Interviewer: What surface of the target does this nanobody cover?

Designer: A mostly helical patch, with adjoining loops and strands, on a NIPSNAP domain-containing protein from Gammaproteobacteria. All structures and outcomes here are computed, with no measurements behind them.

Interviewer: The target sequence is: MKIVELREYRIKPGKTAEWLSWMREELLPYQRSKGMIIIDTYVRQNEDGSDSFIWLREFASESVRQQVYANTYDQWWVTNIRPRVFTLIEEDSISVKLLQPVEL

The starting nanobody, numbered sequentially like the target, is: QWQLVESGGGLVQAGGSLRLSCTASGFTFSKYLMGWYRQTAGNEREWVAFIAGDGNANYADSVKGRFTISRDNAKNTVYLQMNSLKPEDTAVYYCAAIDTSNIPSLGVLFYWGQGTPVTVSS

A model of the two together, with the target as the first chain:
Amino acid sequence: MKIVELREYRIKPGKTAEWLSWMREELLPYQRSKGMIIIDTYVRQNEDGSDSFIWLREFASESVRQQVYANTYDQWWVTNIRPRVFTLIEEDSISVKLLQPVEL
Amino acid sequence: QWQLVESGGGLVQAGGSLRLSCTASGFTFSKYLMGWYRQTAGNEREWVAFIAGDGNANYADSVKGRFTISRDNAKNTVYLQMNSLKPEDTAVYYCAAIDTSNIPSLGVLFYWGQGTPVTVSS
């Protein structure tokens, strides 16, 4: 059963341009190369002046999601990529919701 | 506490076969993604195969058609049947249990066995 993953991250103050540039130039190409399907990406300006990054990812099944995760978020990513993510994104702000697509 | 023990490695001639086993203890692993990786000296671990709790399997291109991953959830055991072995398959083979449930942390948790060496002679 197809799964859509809705993700939201609060971006640290002053870091939106750096985050978006890095996502465009490096992180999205990397994640796509591991089998990730990205539907859309968004920025929301919050009332307090901060920005949040919101994006949707798609997986053909939970099994496929597990395998893509294992290939993408491995030890190399945790060691070499994740620390920089947390210089740009507030870690405790990460929200993830799993959605079932519906046809209307 | 998770513990993974691999067995079945050894020396084999090119064209031969080996069957690796990996037994998990201290838990029931039927819902975990299981995998095999391999590593040669001076290189990073290379993914070989995954098998999900429902039996869905996927393979690296370099081993497709030659290797088969399977699991016996009642015995907490995952297997790698390696056929038509080549000298380039020489490596230490590692079993992995992969916990993908900690999604907000932006990382999966890998639990590794100690490895079983495989040597394929020409």

In the binder's CDR1, Leu33 rests against target Gln66 and Gln67. Is Leu33Ile an upgrade or a downgrade?

Designer: A predicted downgrade, with no reliable bound arrangement. Branching nearer the backbone may fit this helix poorly. The starting sequence remains the working design.

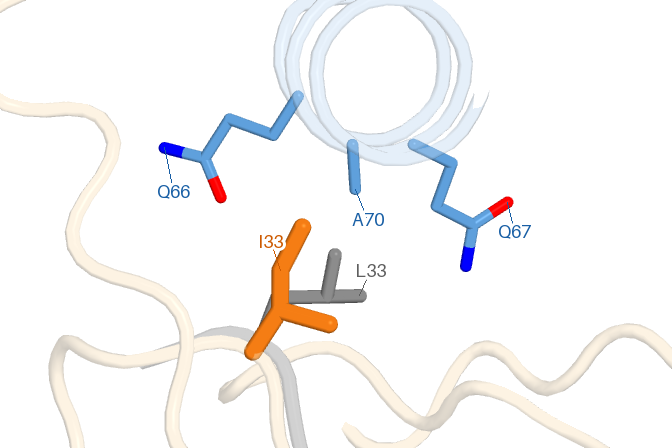
Leu33Ile beside target Gln66, Gln67 and Ala70, with the old side chain gray, the new one orange and target residues blue. Only one of the repeated predictions is pictured each time, with dashes for its possible hydrogen bonds; some don't hold up in repeat predictions, and the text doesn't count them.

Interviewer: Binder Asp54 in CDR2 grazes target Ser63, while Ile103 in CDR3 meets target Tyr69 and Val96. Should Asp54Gly + Ile103Phe go into affinity maturation?

Designer: No, the pair is expected to undermine binding. Its placement is uncertain, and this variant cannot separate glycine's flexibility from phenylalanine's bulk.

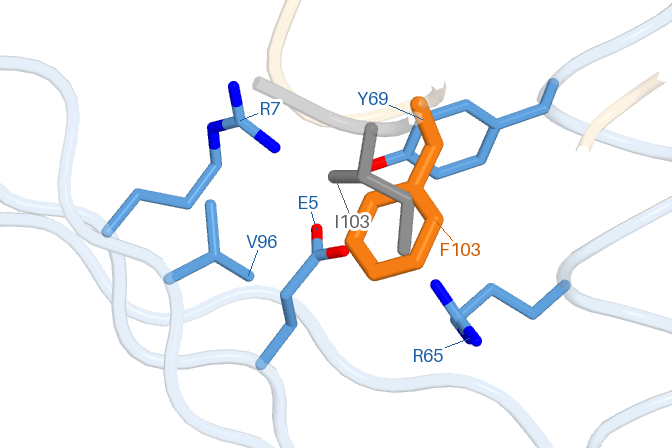
Ile103Phe near target Arg65, Tyr69 and Val96.

Interviewer: Leu33Thr + Leu106Glu changes the leucine on the target's glutamines and a CDR3 leucine touching target Trp77, Phe86 and Ile94. Is that likely to hurt?

Designer: Yes, the prediction is worse, and no convincing complex emerges. Burying a charge among hydrophobic residues could be costly, though threonine may contribute too.

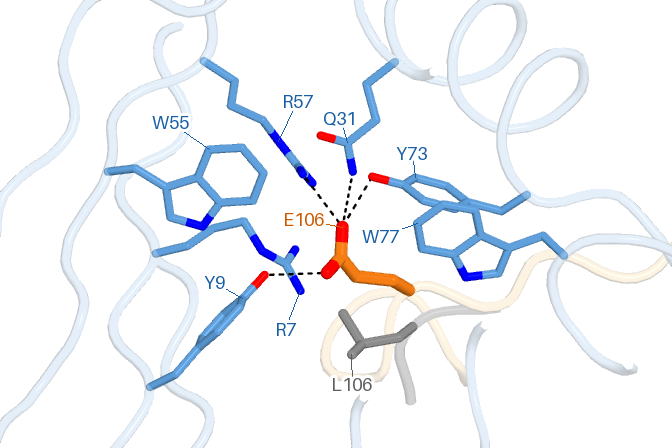
Leu106Glu with target Arg7, Tyr9, Tyr73 and Trp77.

Interviewer: Suppose Leu33Asn + Ile103Trp goes in, where the binder meets target Gln66, Gln67, Tyr69 and Val96. Would that be an upgrade?

Designer: No, a large predicted downgrade, without a dependable pose. Asparagine may sacrifice nonpolar packing, and tryptophan may crowd its neighbours.

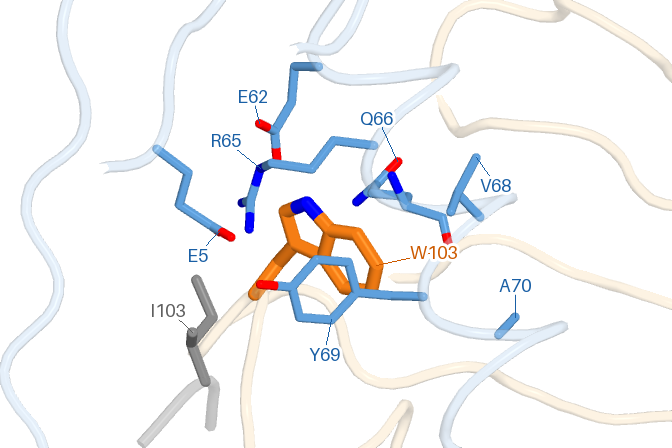
Ile103Trp, laid onto the working design's pose, near target Arg65, Gln66 and Tyr69.

Interviewer: In CDR2, Asn56 hydrogen-bonds to target Gln67, and Ala57 makes no lasting contact. With Asn56Asp + Ala57Thr, would the binder hold more firmly?

Designer: No, about as firmly in the model, so neither swap is kept. Asp56 touches and hydrogen-bonds to target Ser63, while Thr57 still lacks a steady partner. Binder Asn58 gains a hydrogen bond to target Gln67, Ile103 a backbone bond to target Arg7, and Val108 contact with target Ala70. The rearrangement seems an even trade.

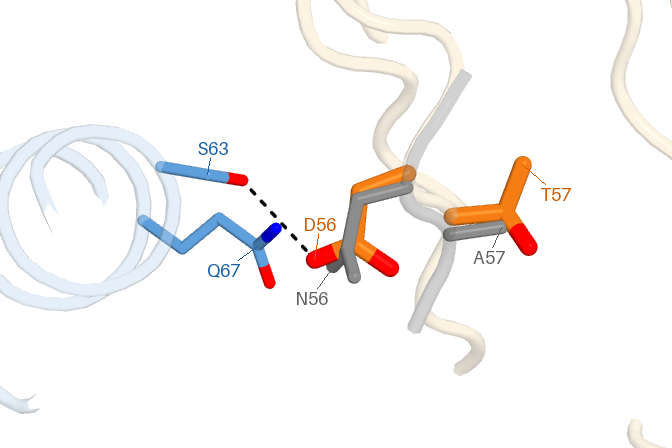
Asn56Asp + Ala57Thr beside target Ser63 and Gln67.

Interviewer: Ile103Val shortens the side chain lying on target Tyr69 and Val96. Upgrade or downgrade?

Designer: Neither; a predicted sideways move, and not carried forward. Valine keeps both contacts, suggesting that isoleucine's extra carbon is dispensable.

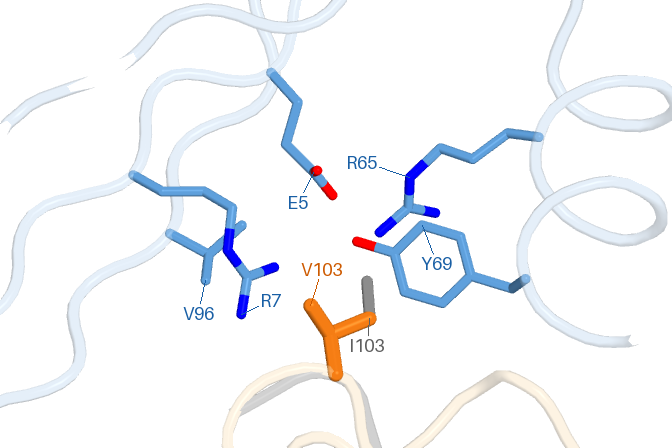
Ile103Val with target Tyr69 and Val96.

Interviewer: Should Asp54His, at that glancing contact with target Ser63, go into affinity maturation?

Designer: No, it is predicted to weaken binding, and the nanobody finds no clear placement. So light a contact doesn't explain the loss; perhaps aspartate supports the CDR2 turn.

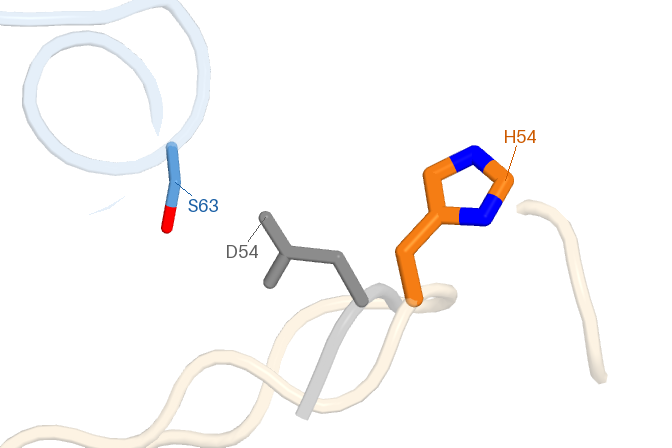
Asp54His beside target Ser63.

Interviewer: Ala52, also in CDR2, sits against target Ser63. Is Ala52Gln likely to hurt?

Designer: Yes, badly, according to the prediction, which yields no trustworthy complex. A space suited to a methyl group probably cannot take glutamine.

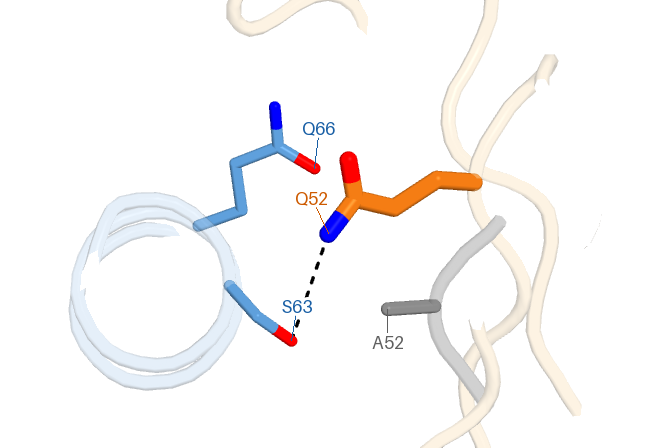
Ala52Gln near target Ser63 and Gln66.

Interviewer: Suppose Asn56Ile replaces the asparagine bonded to target Gln67. Would that be an upgrade?

Designer: No, more of a wash in the model, and it isn't kept. Isoleucine leans on target Ser63 instead, and binder Thr100 loses its hydrogen bond to target Gln66. New packing may just offset the lost bonds.

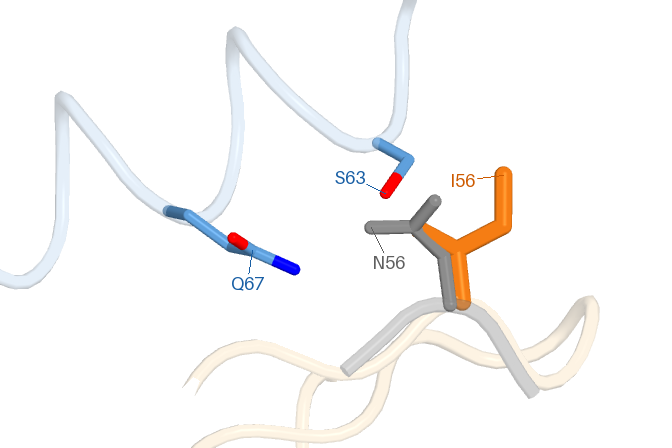
Asn56Ile with target Ser63 and Gln67.

Interviewer: Leu33Ile + Ile98Val alters the contact with the target's glutamines and trims a CDR3 residue touching target Ala70. Would the binder hold more firmly?

Designer: No, less firmly is the prediction, with no settled pose. Leu33Ile also fares worse alone, so valine needn't be responsible.

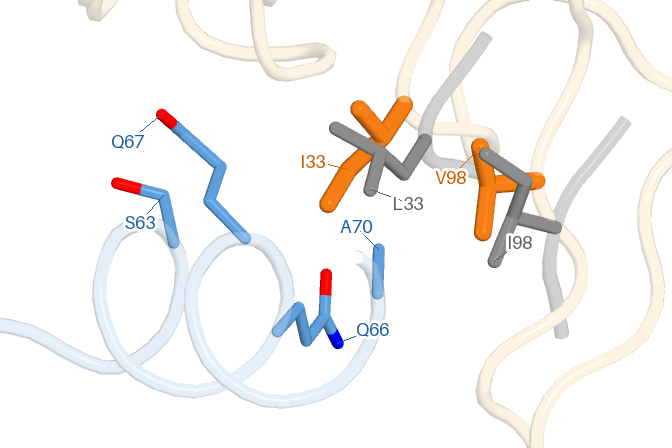
Leu33Ile + Ile98Val near target Gln66, Gln67 and Ala70.

Interviewer: Leu33Phe puts a ring where leucine meets target Gln66 and Gln67. Upgrade or downgrade?

Designer: A large computed downgrade. No credible bound arrangement appears, plausibly because the ring is too bulky this close to the helix.

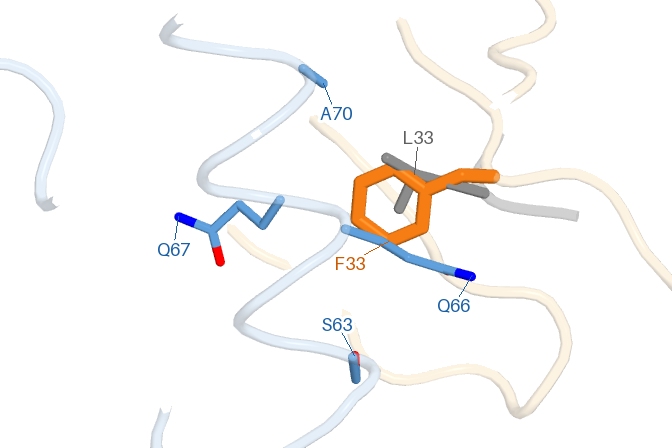
Leu33Phe with target Ser63, Gln66, Gln67 and Ala70.

Interviewer: Should Ile103Phe alone, at the contact with target Tyr69 and Val96, go into affinity maturation?

Designer: Optional; predicted binding is about the same, and isoleucine stays. Phenylalanine contacts target Arg65, Val96 and Leu98 and makes a backbone hydrogen bond to target Arg7, while binder Thr100 loses its bond to target Gln66. This tolerance points to Asp54Gly as the likely liability in the earlier pair.

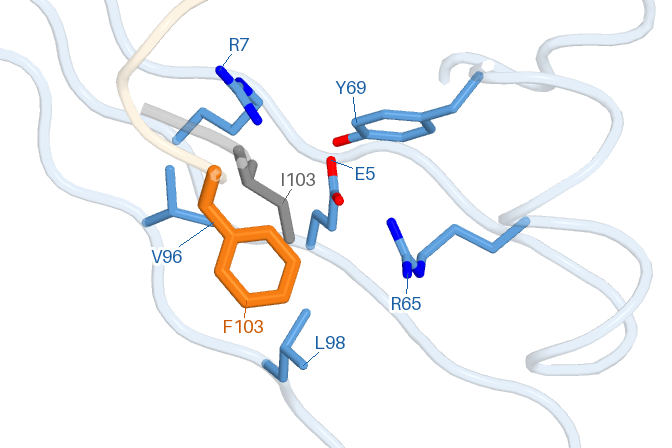
Ile103Phe among target Arg7, Arg65, Val96 and Leu98.

Interviewer: Leu33Asp + Phe110Ser replaces the leucine on the target's glutamines and a CDR3 ring against target Asp74. Is that likely to hurt?

Designer: Yes, modelled binding is far worse, with no reliable placement. Both swaps remove nonpolar surface, and either could account for it.

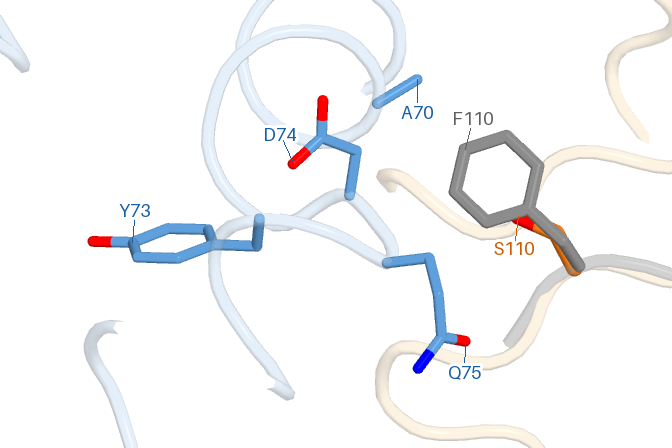
Phe110Ser, laid onto the working design's pose, near target Tyr73 and Asp74.

Interviewer: Suppose Asn56Leu goes in, where asparagine hydrogen-bonds to target Gln67. An upgrade?

Designer: Yes, a predicted upgrade, and it becomes the working design. Leucine lies against target Ser63 and has a backbone hydrogen bond to target Gln67. Binder Lys31 gains a backbone bond to target Gln66, and Asp54 a hydrogen bond to target Ser63. Binder Thr100 trades its bond with target Gln66 for a backbone bond to target Arg65. Since isoleucine brings no gain, leucine's shape may be what seats the loops better.

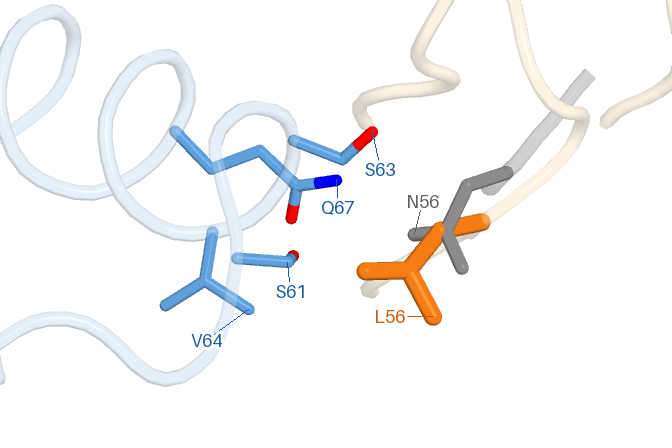
Asn56Leu beside target Ser63, Val64 and Gln67.

Interviewer: Binder Leu106 now touches target Arg82, Val85, Phe86 and Ile94, with a backbone bond to Trp77. Binder Val108 covers target Tyr69, Ala70 and Tyr73, bonding backbone to backbone with the last. Would Leu106Phe + Val108Phe hold more firmly?

Designer: No, far less firmly in the prediction, and the pose becomes uncertain. Two rings may overfill this surface, though neither swap is isolated.

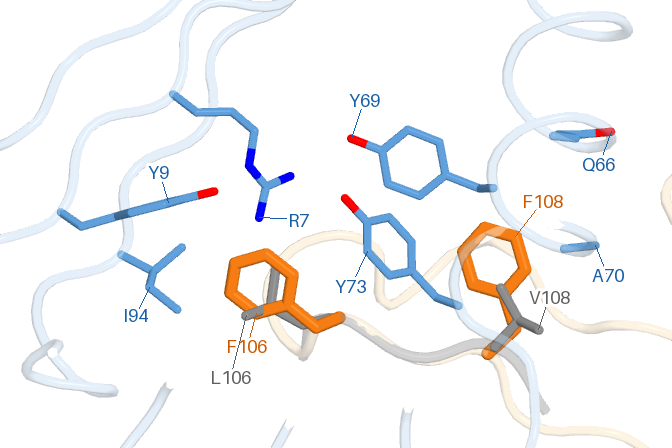
Leu106Phe + Val108Phe with target Tyr69, Ala70, Tyr73 and Ile94.

Interviewer: Leu56Asp replaces the leucine contacting target Ser63 and Gln67. Upgrade or downgrade?

Designer: A predicted downgrade, so leucine stays. Aspartate touches and hydrogen-bonds to target Ser63, but the bonds recently gained by binder Lys31, Asp54 and Thr100 disappear. One local bond apparently cannot replace that wider network.

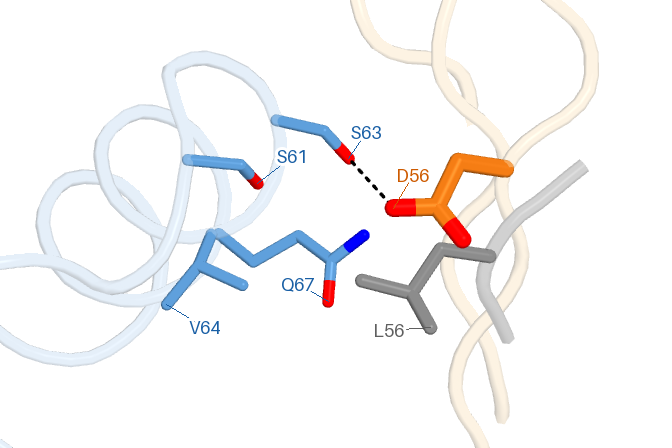
Leu56Asp beside target Ser63, Val64 and Gln67.

Interviewer: Binder Ile98 meets target Ala70, and Ile103 now touches target Tyr69, Val96 and Leu98. Should Ile98Thr + Ile103Pro go into affinity maturation?

Designer: No, it is expected to undermine binding severely, and gives no convincing complex. Proline could distort CDR3, or threonine could weaken a nonpolar contact.

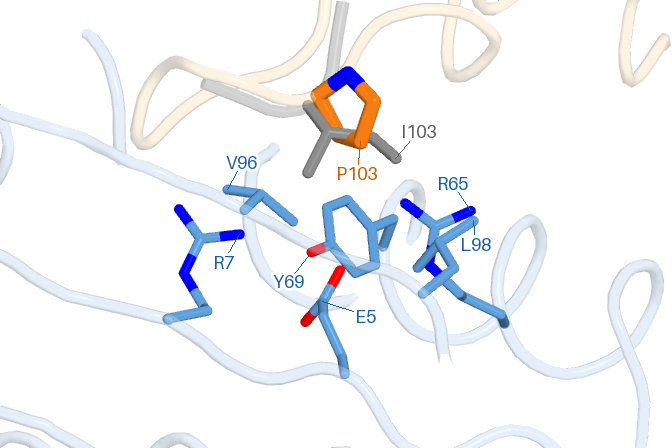
Ile103Pro near target Tyr69, Val96 and Leu98.

Interviewer: Ile103Val + Pro104Lys changes that same isoleucine and its CDR3 neighbour, which rests on target Ile94. Is that likely to hurt?

Designer: No, it is predicted to help greatly, and both swaps join the working design. Val103 touches target Tyr69 and Val96, no longer Leu98, and gains a backbone bond to target Arg7. Lys104 still meets target Ile94.

These contacts don't explain so large a gain, since the Arg7 bond also appears in neutral variants. Valine alone is neutral in the starting design, so perhaps replacing proline lets the loop relax, but no variant isolates Pro104Lys.

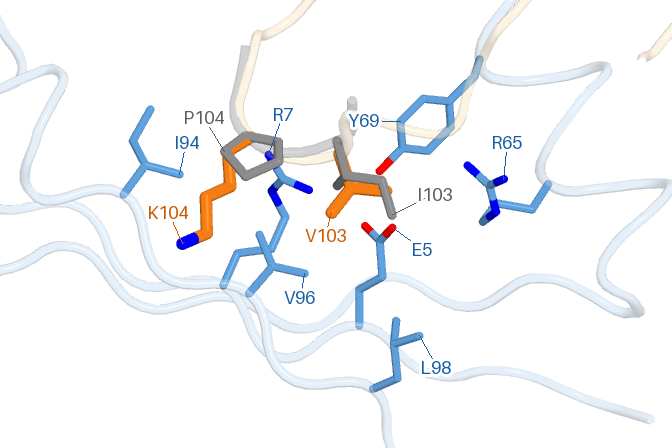
Ile103Val + Pro104Lys with target Arg7, Tyr69, Ile94 and Val96.

Interviewer: Which design comes out best overall?

Designer: Asn56Leu + Ile103Val + Pro104Lys, with a confidently modelled interface and far better predicted binding than the start. Its sequence is: QWQLVESGGGLVQAGGSLRLSCTASGFTFSKYLMGWYRQTAGNEREWVAFIAGDGLANYADSVKGRFTISRDNAKNTVYLQMNSLKPEDTAVYYCAAIDTSNVKSLGVLFYWGQGTPVTVSS

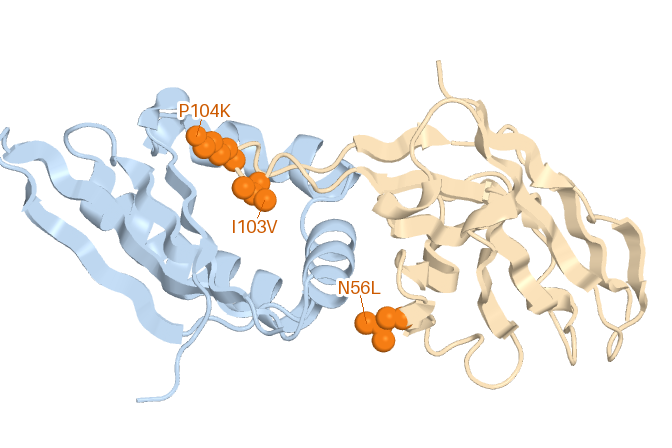
The final complex, with the target pale blue, the binder pale orange and the side chains from Asn56Leu + Ile103Val + Pro104Lys as orange spheres.

Interviewer: What does this target want from a binder?

Designer: The predictions favor closely fitted nonpolar side chains supported by backbone hydrogen bonds. Along the target helix from Ser63 to Ala70, that means binder Leu33, a small Ala52 and Leu56, with Asp54 as a polar partner and Phe50 adding contact, though its alternatives are unexplored.

In CDR3, they favor Val103 paired with Lys104 beside target Tyr69, Ile94 and Val96, although position 103 tolerates several hydrophobic shapes. They also favor keeping aliphatic Leu106 and Val108 against the surface around target Phe86 and Tyr73.

They argue against replacing binder Leu33 or Asp54, or enlarging Ala52. Charge at binder position 106, rings at 106 and 108, proline or tryptophan at 103, and polar residues at 98 or 110 also look risky, but that evidence comes only from paired swaps.